The target is a DUF86 domain-containing protein from Actinomycetes.

Target sequence: MQRELLLIREMIDAATRIREVVGDLDADSLRADTLRLDSVLWNFTVLGEAASQIPDEVKERHPSVGWAQPTRLRNRIVRGYWSADVDILHAAAARDLPKLIDQLSAVLATYETGCGF

Starting minibinder: SRRRRREAMIRLFIRWARRVAAEEGLAARVTALIEAGRDEEAARYLLARVTNPDDRSEVRKGIRLLRQ

This is the structural model for those sequences.
């Protein structure tokens, strides 16, 4: 389905942008850089919204992908709890997003073969 | 709720956009439009004038959100 591919691409784009914005900053430097922190927060909400729209059957087909974490993090951000959680945002960007990008890229590759497996 | 989530996402986008506008020397016009409740118009004004292509891409994402 073309919509699920668009959602997966949107997730990759947002995750990649977060990685680029964080770059080599540590958590304290990110906390102090309000322009970059705002971009990171915004893109985490984009990522989590796209993840929440992925159909359950797609998630069941690719259970190794961490579908739920981005949505949970988006929920913390929109509730306003993120100000105490910059260390969590930084760790997610540094440790979890590279894995998520790789996992999602592998899913896209199955659609290029026409299998969707 | 979906409406509350969308409103929070819009606030985050607008906050980011105001910072980019300030960095680009566009704060006066962008702020005036935002304070008048003309968020999409502020975003389009910024899109036409921001020079960094990554920032331009981000503004386009925000415009799509505002149009929903």
């Amino acid at each position: 389905m073309q919509r699920e591919l668009l959602l997966i691409r949107e997730m990759i784009d947002a995750a990649t942008r977060i990685r680029e914005v964080v770059g080599d900053l540590d958590a304290d430097s990110l906390r102090a850089d309000t322009l970059r922190l705002d971009s990171v927060l915004w893109n985490f909400t984009v990522l989590g919204e796209a993840a929440s729209q992925i159909p359950d059957e797609v998630k069941e087909r690719h259970p190794s992908v961490g579908w739920a974490q981005p949505t949970r993090l988006r929920n913390r951000i929109v509730r306003g709890y993120w100000s105490a959680d910059v260390d969590i945002l930084h760790a997610a960007a540094a440790r979890d997003l590279p894995k998520l990008i790789d996992q999602l890229s592998a899913v896209l590759a199955t659609y290029e073969t026409g299998c969707g497996f | 709720s979906r409406r509350r989530r969308r409103e929070a996402m819009i606030r985050l986008f607008i906050r980011w956009a105001r910072r980019v506008a300030a960095e680009e020397g566009l704060a006066a016009r962008v702020t005036a439009l935002i304070e008048a409740g003309r968020d999409e118009e502020a975003a389009r004004y910024l899109l036409a004038r921001v020079t960094n292509p990554d920032d331009r891409s981000e503004v386009r994402k925000g415009i799509r959100l505002l149009r929903q």

Every structure and every effect on binding described here is a computer prediction, not a measurement.

What does L12K do in the binder's first helix?

The binder's Leu12 rests against the target's Leu41 and Trp42. With lysine there, predicted affinity decreases sharply, and the binder can no longer be placed with confidence. Burying a charge against these hydrophobic side chains is probably too costly.

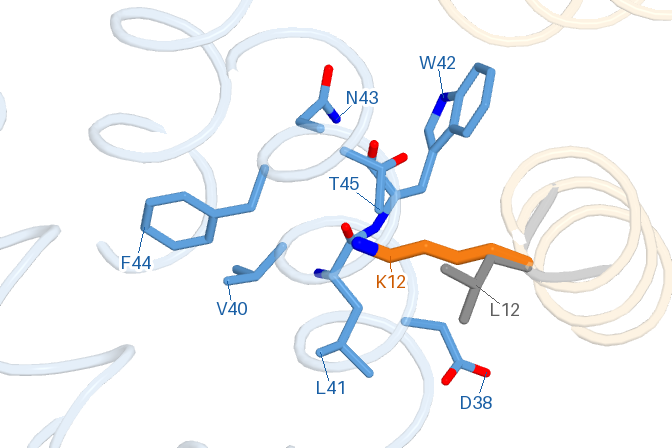
L12K laid onto the earlier pose near the target's Leu41 and Trp42, with the old side chain gray, the new one orange and target residues blue. Each close-up shows one of several predicted models, with close polar atoms joined by dashes; only those that persist from model to model count as bonds in the text.

How does A27S fare in the second helix?

The binder's Ala27 has no lasting contact with the target. The variant ranks about level with the running best and is not kept. Serine makes no steady contact either, so its hydroxyl seems to matter little.

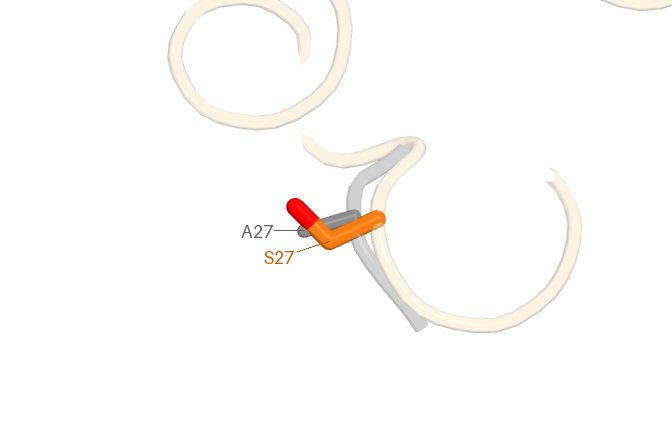
A27S, with no target residue near enough to draw.

What happens with L12R?

This edit again replaces the binder leucine that lies against the target's Leu41 and Trp42. The design ranks far lower, and its placement is uncertain. Arginine, like lysine, brings a charge to a patch that appears to favor a hydrocarbon side chain.

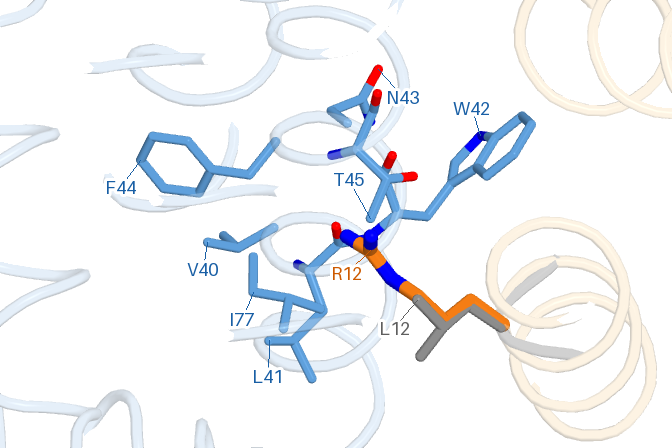
L12R laid onto the earlier pose, near the target's Leu41, Trp42 and Thr45.

What comes of V20L?

The binder's Val20, in the first helix, only grazes the target's Leu35. Predicted affinity increases greatly, and this design becomes the running best. Leucine still just brushes Leu35, although the binder's Glu58 now leans on the target's Trp42. The edit may shift how the binder's helices settle, but the contacts at position 20 do not explain the gain.

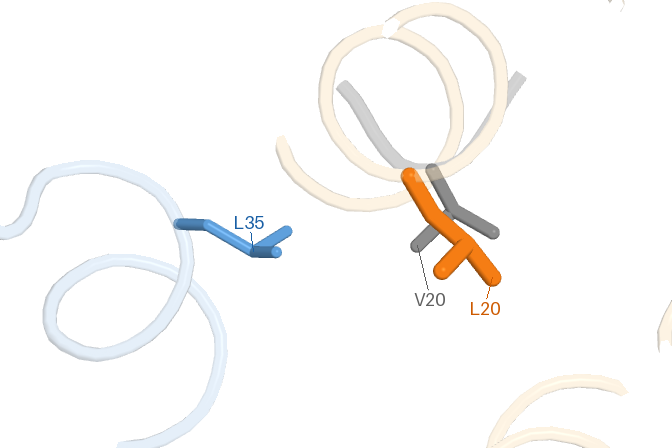
V20L beside the target's Leu35.

How does the design respond to A8Y?

The binder's Ala8, in the first helix, sits against the target's Val78. The variant ranks well below the running best. Tyrosine touches the target's Ile77 and Val78 and hydrogen-bonds to the backbone of Ile77, so added contacts need not mean a better design. The ring may be too bulky for this close approach.

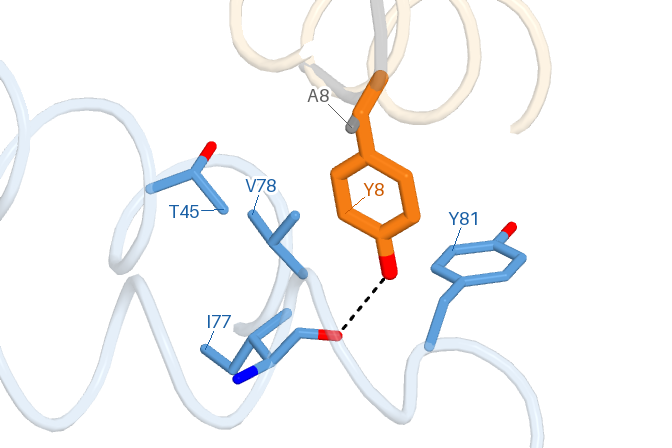
A8Y with the target's Thr45, Ile77, Val78 and Tyr81.

What is the effect of E58Q in the fourth helix?

The binder's Glu58 forms a salt bridge with the target's Arg17, hydrogen-bonds to Ser39 and Asn43, and lies against Trp42. Predicted affinity decreases steeply. Glutamine keeps contact with Trp42 and the bond to Asn43, but loses the links to Arg17 and Ser39. Other pairings shift too: the binder's Lys61 loses the target's Asp13, while the binder's Arg64 gains the target's Glu10. Since the side chain's shape hardly changes, the missing negative charge is the likely cause.

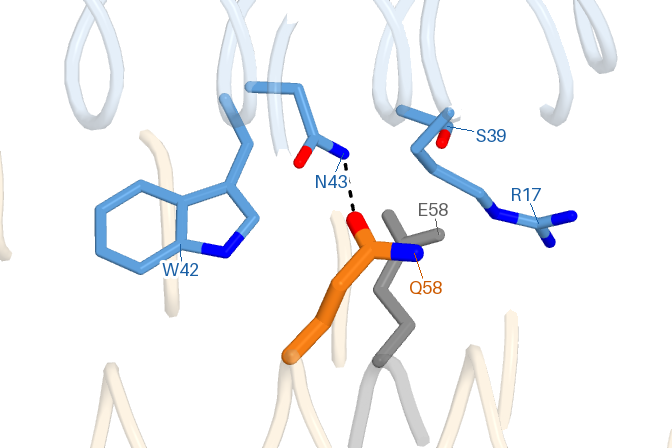
E58Q among the target's Arg17, Ser39, Trp42 and Asn43.

Where does L47V leave the design?

The binder's Leu47, in the third helix, makes no consistent contact with the target. The variant ranks higher and takes over as the running best, carrying V20L with it. Valine also stays off the target, so any benefit is presumably indirect, perhaps through the binder's own packing.

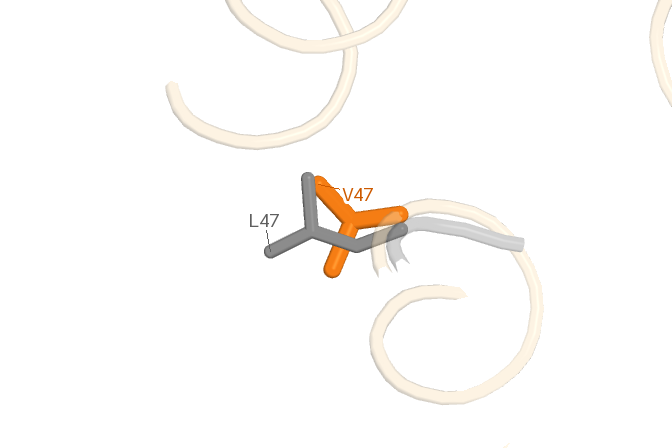
L47V, with no target residue close enough to show.

What follows from E23I?

The binder's Glu23, in the first helix, lies against the target's Leu35. The edit brings a large decrease in predicted affinity. Isoleucine touches the same leucine, so the contacts offer no explanation. Glutamate may suit this position because its carbons can meet Leu35 while its charged tip stays in water.

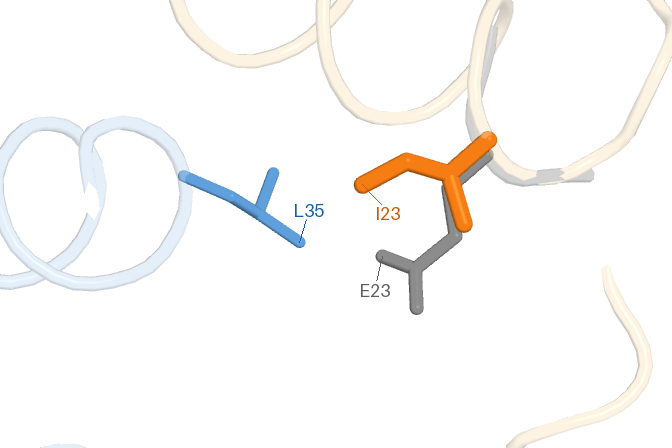
E23I next to the target's Leu35.

What does D54E do in the fourth helix?

The binder's Asp54 sits near the target's Glu20, which carries the same charge. Predicted affinity is essentially unchanged, and the running best stays. The longer glutamate only skims the target's Arg17 and Glu20, and any attraction to one may be offset by repulsion from the other.

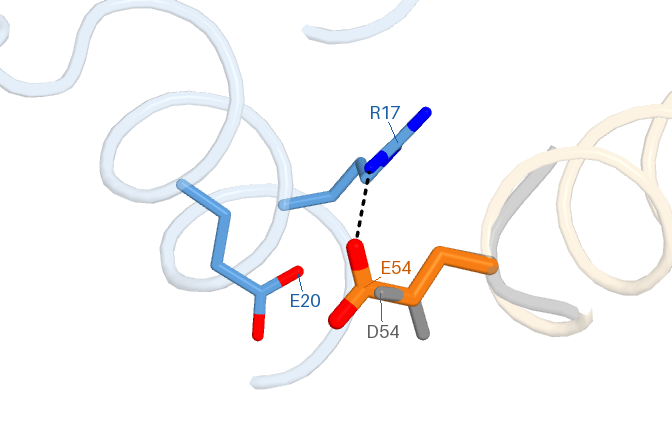
D54E near the target's Arg17 and Glu20.

How do R11E, L20V and D55Y fare together?

In the binder, Arg11 has no regular target contact, Leu20 brushes the target's Leu35, and Asp55 forms a salt bridge with the target's Arg17. Predicted affinity increases, and all three edits enter the running best, undoing V20L.

Neither Glu11 nor Val20 keeps steady contact with the target, and Tyr55 lightly touches Arg17 and Leu35. The binder's Asp54 takes over the salt bridge to Arg17, and its Trp16 gains contact with the target's Trp42, though the binder's Arg5 loses its pairing with the target's Glu49. No single edit can be credited, but leucine at position 20 is evidently dispensable in this combination.

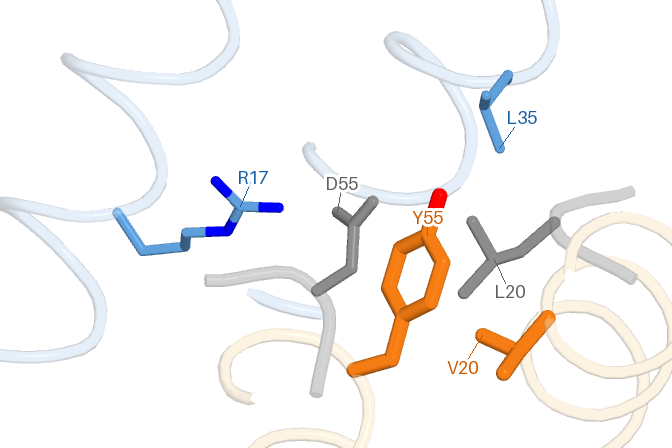
D55Y and L20V with the target's Arg17 and Leu35.

What happens with F13G?

The binder's Phe13, in the first helix, presses against the target's Trp42. This step ranks far lower and yields no dependable picture of the complex. Glycine removes the aromatic contact and tends to destabilize helices, and either effect could be responsible.

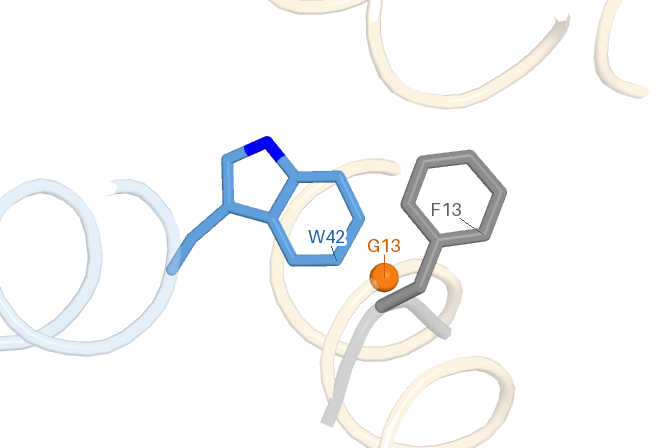
F13G beside the target's Trp42.

What comes of combining F13W, R15F and K61R?

The binder's Phe13 meets the target's Trp42, its Arg15 touches Trp82 and forms a salt bridge with Asp38, and its Lys61 rests on Val46. Predicted affinity decreases heavily, and the binding arrangement becomes uncertain. Phenylalanine cannot pair with Asp38, and the other replacements add bulk, but this step cannot separate their effects.

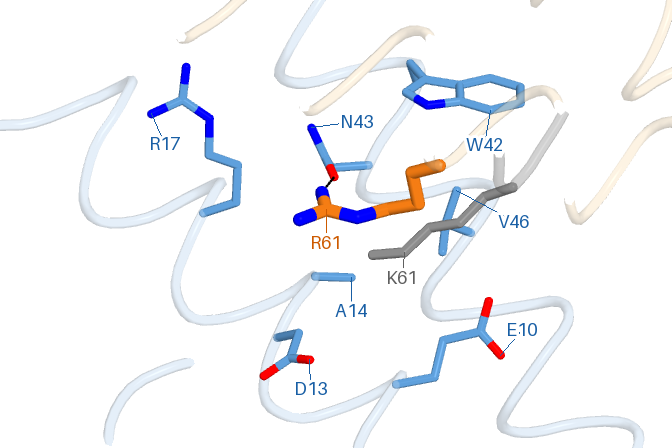
K61R with nearby target residues, including Asp13, Trp42, Asn43 and Val46.

How does E58Y compare with the running best?

Here the binder's Glu58 pairs with the target's Arg17, lies against Trp42 and Asn43, and hydrogen-bonds to both, through a backbone group in the case of Trp42. The variant ranks much lower, with no reliable docking. Tyrosine lacks the negative charge, as glutamine did, and its ring may also crowd this polar network.

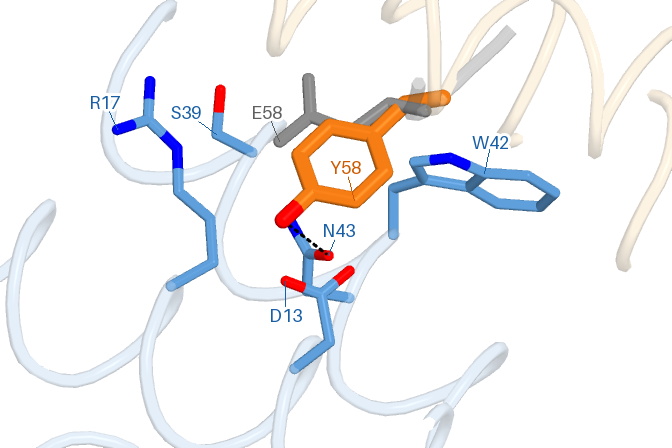
E58Y among the target's Arg17, Ser39, Trp42 and Asn43.

What does W16V do?

The binder's Trp16, in the first helix, spans the target's Leu35, Asp38, Ser39 and Trp42. Predicted affinity decreases by a wide margin. Valine reaches only Asp38 and Trp42, and the binder's Glu58 no longer nestles against Trp42 and Asn43, although some contacts form elsewhere. A small branched side chain probably cannot cover the surface that the broad indole ring does.

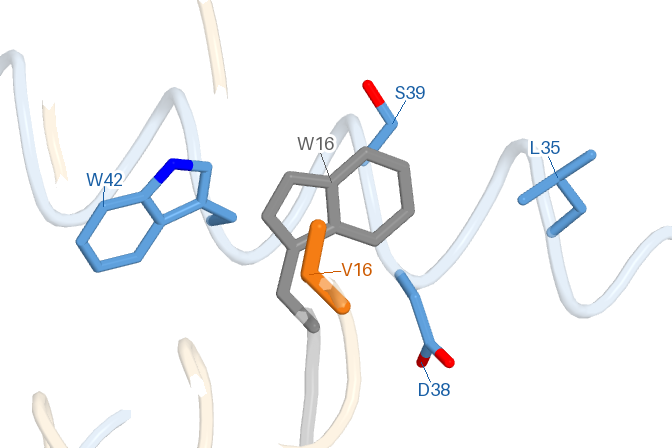
W16V against the target's Leu35, Asp38, Ser39 and Trp42.

What is the result of R4A, L12R and V59I?

The binder's Arg4 and Val59 have no persistent target contacts, while its Leu12 now lies against the target's Leu41 and Thr45. The combination ranks far below the running best. Ala4 and Ile59 remain off the target. Arg12 touches Leu41 and Trp42 and forms a salt bridge with Asp38, but the binder's Trp16 and Glu23 lose hold of the target's Leu35. L12R is the main suspect, since it also ranked far lower alone.

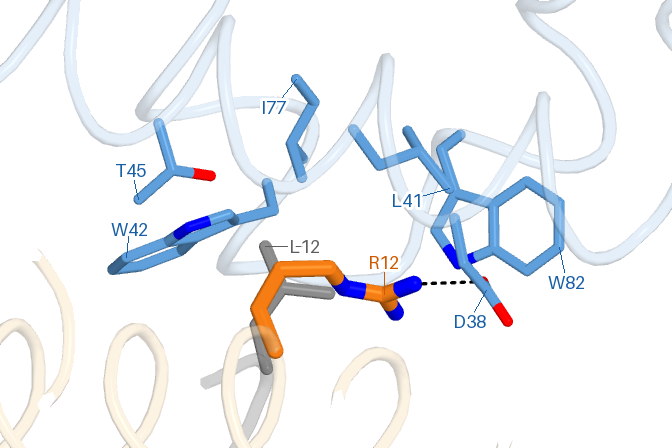
L12R near the target's Asp38, Leu41, Trp42 and Thr45.

How do F13L, W16F and V47A play out?

The binder's Phe13 touches the target's Trp42, its Trp16 covers Leu35, Asp38, Ser39 and Trp42, and its Val47 has no steady target partner. A large decrease in predicted affinity follows. Leu13 and Phe16 keep the same partners, and Ala47 still has none. Among other shifts, the binder's Glu58 loses its packing against the target's Trp42, and its Lys61 slips off Val46. All three side chains shrink, which may loosen the interface or the binder's fold, but their shares are unknown.

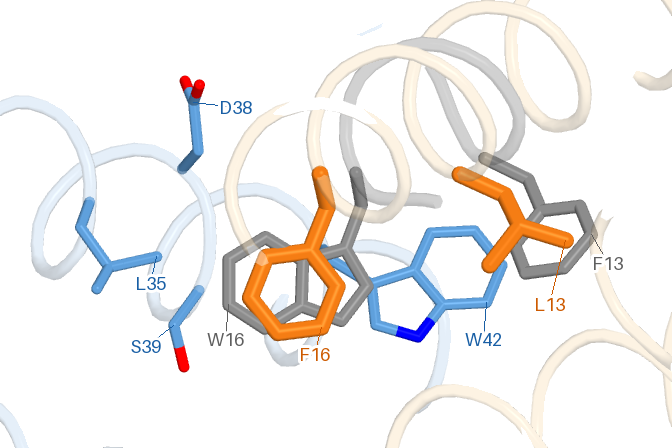
W16F and F13L with the target's Leu35, Asp38, Ser39 and Trp42.

What happens with E23M, K61Y and Q68R?

The binder's Glu23 contacts the target's Leu35 and its Lys61 contacts Val46, while Gln68, at the binder's tip, makes no lasting contact. The design ranks much lower and cannot be positioned reliably. Losing Glu23 may contribute, as E23I suggests, and tyrosine may fit poorly near the target's acidic residues, but neither edit is isolated here.

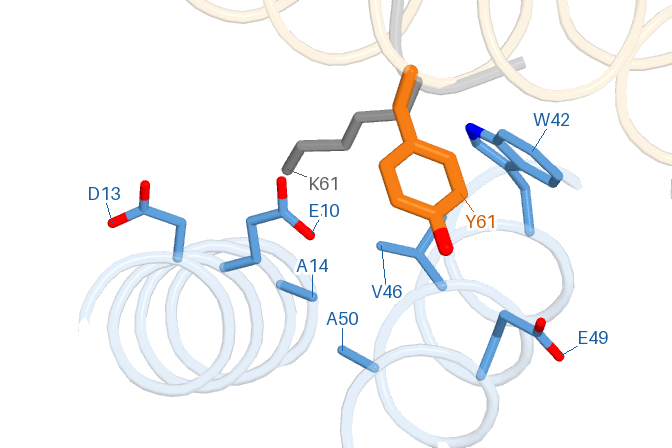
K61Y near the target's Glu10, Asp13, Val46 and Glu49.

What is the effect of A8W?

The binder's Ala8 still sits against the target's Val78. Predicted affinity decreases strongly, and no trustworthy arrangement of the two chains emerges. Together with A8Y, this suggests there is too little room for a large aromatic ring.

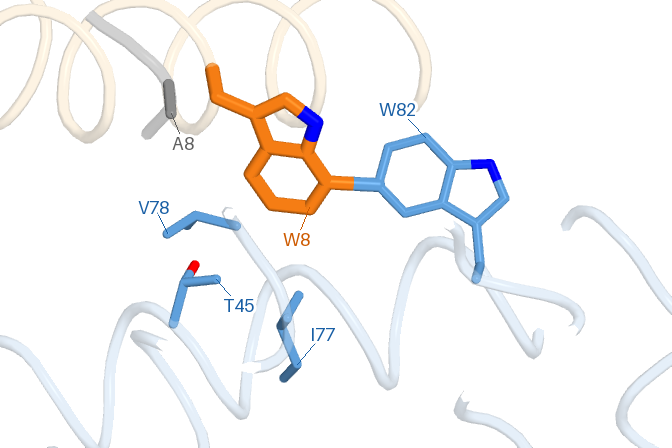
A8W with the target's Thr45, Ile77, Val78 and Trp82.

Which design is best overall?

It is the one reached with R11E, L20V and D55Y. It ranks far higher than the start and has a confidently predicted interface. Because position 20 returns to valine, it differs from the start only by R11E, L47V and D55Y.

Final sequence: SRRRRREAMIELFIRWARRVAAEEGLAARVTALIEAGRDEEAARYLVARVTNPDYRSEVRKGIRLLRQ

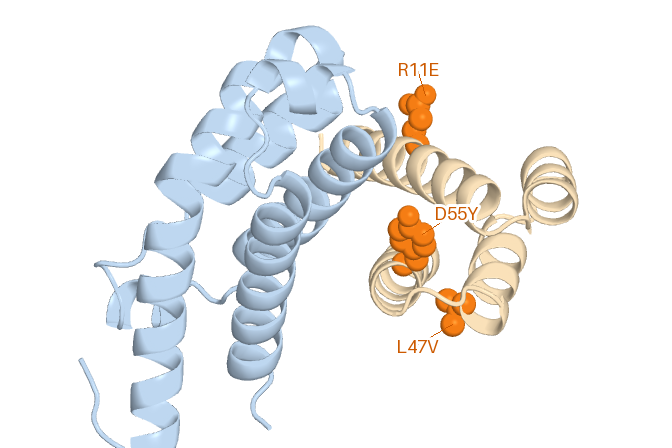
The whole final complex, with the target pale blue, the binder pale orange and side chains that differ from the start as orange spheres.

What does this target want from a binder?

The predictions favor a hydrophobic center built from the binder's first helix: leucine at position 12 against the target's Leu41 and Thr45, phenylalanine at 13 against Trp42, and tryptophan at 16 reaching from Leu35 to Trp42. A small residue suits binder position 8, opposite the target's Val78.

Around that center, they favor a negative charge at binder position 58, facing the target's Arg17 and Asn43, and glutamate at 23 beside the target's Leu35. The best design also pairs the binder's Arg15 and Arg19 with the target's Asp38, its Asp54 with Arg17, and its Arg64 with Glu10, though no step tests removing one of those charges alone.

The predictions argue against a positive charge at binder position 12, large rings at 8, shrinking 13 or 16, a hydrophobic residue at 23, and neutralizing 58. The gains come from edits at the margin of the interface or away from it, with the central residues left intact.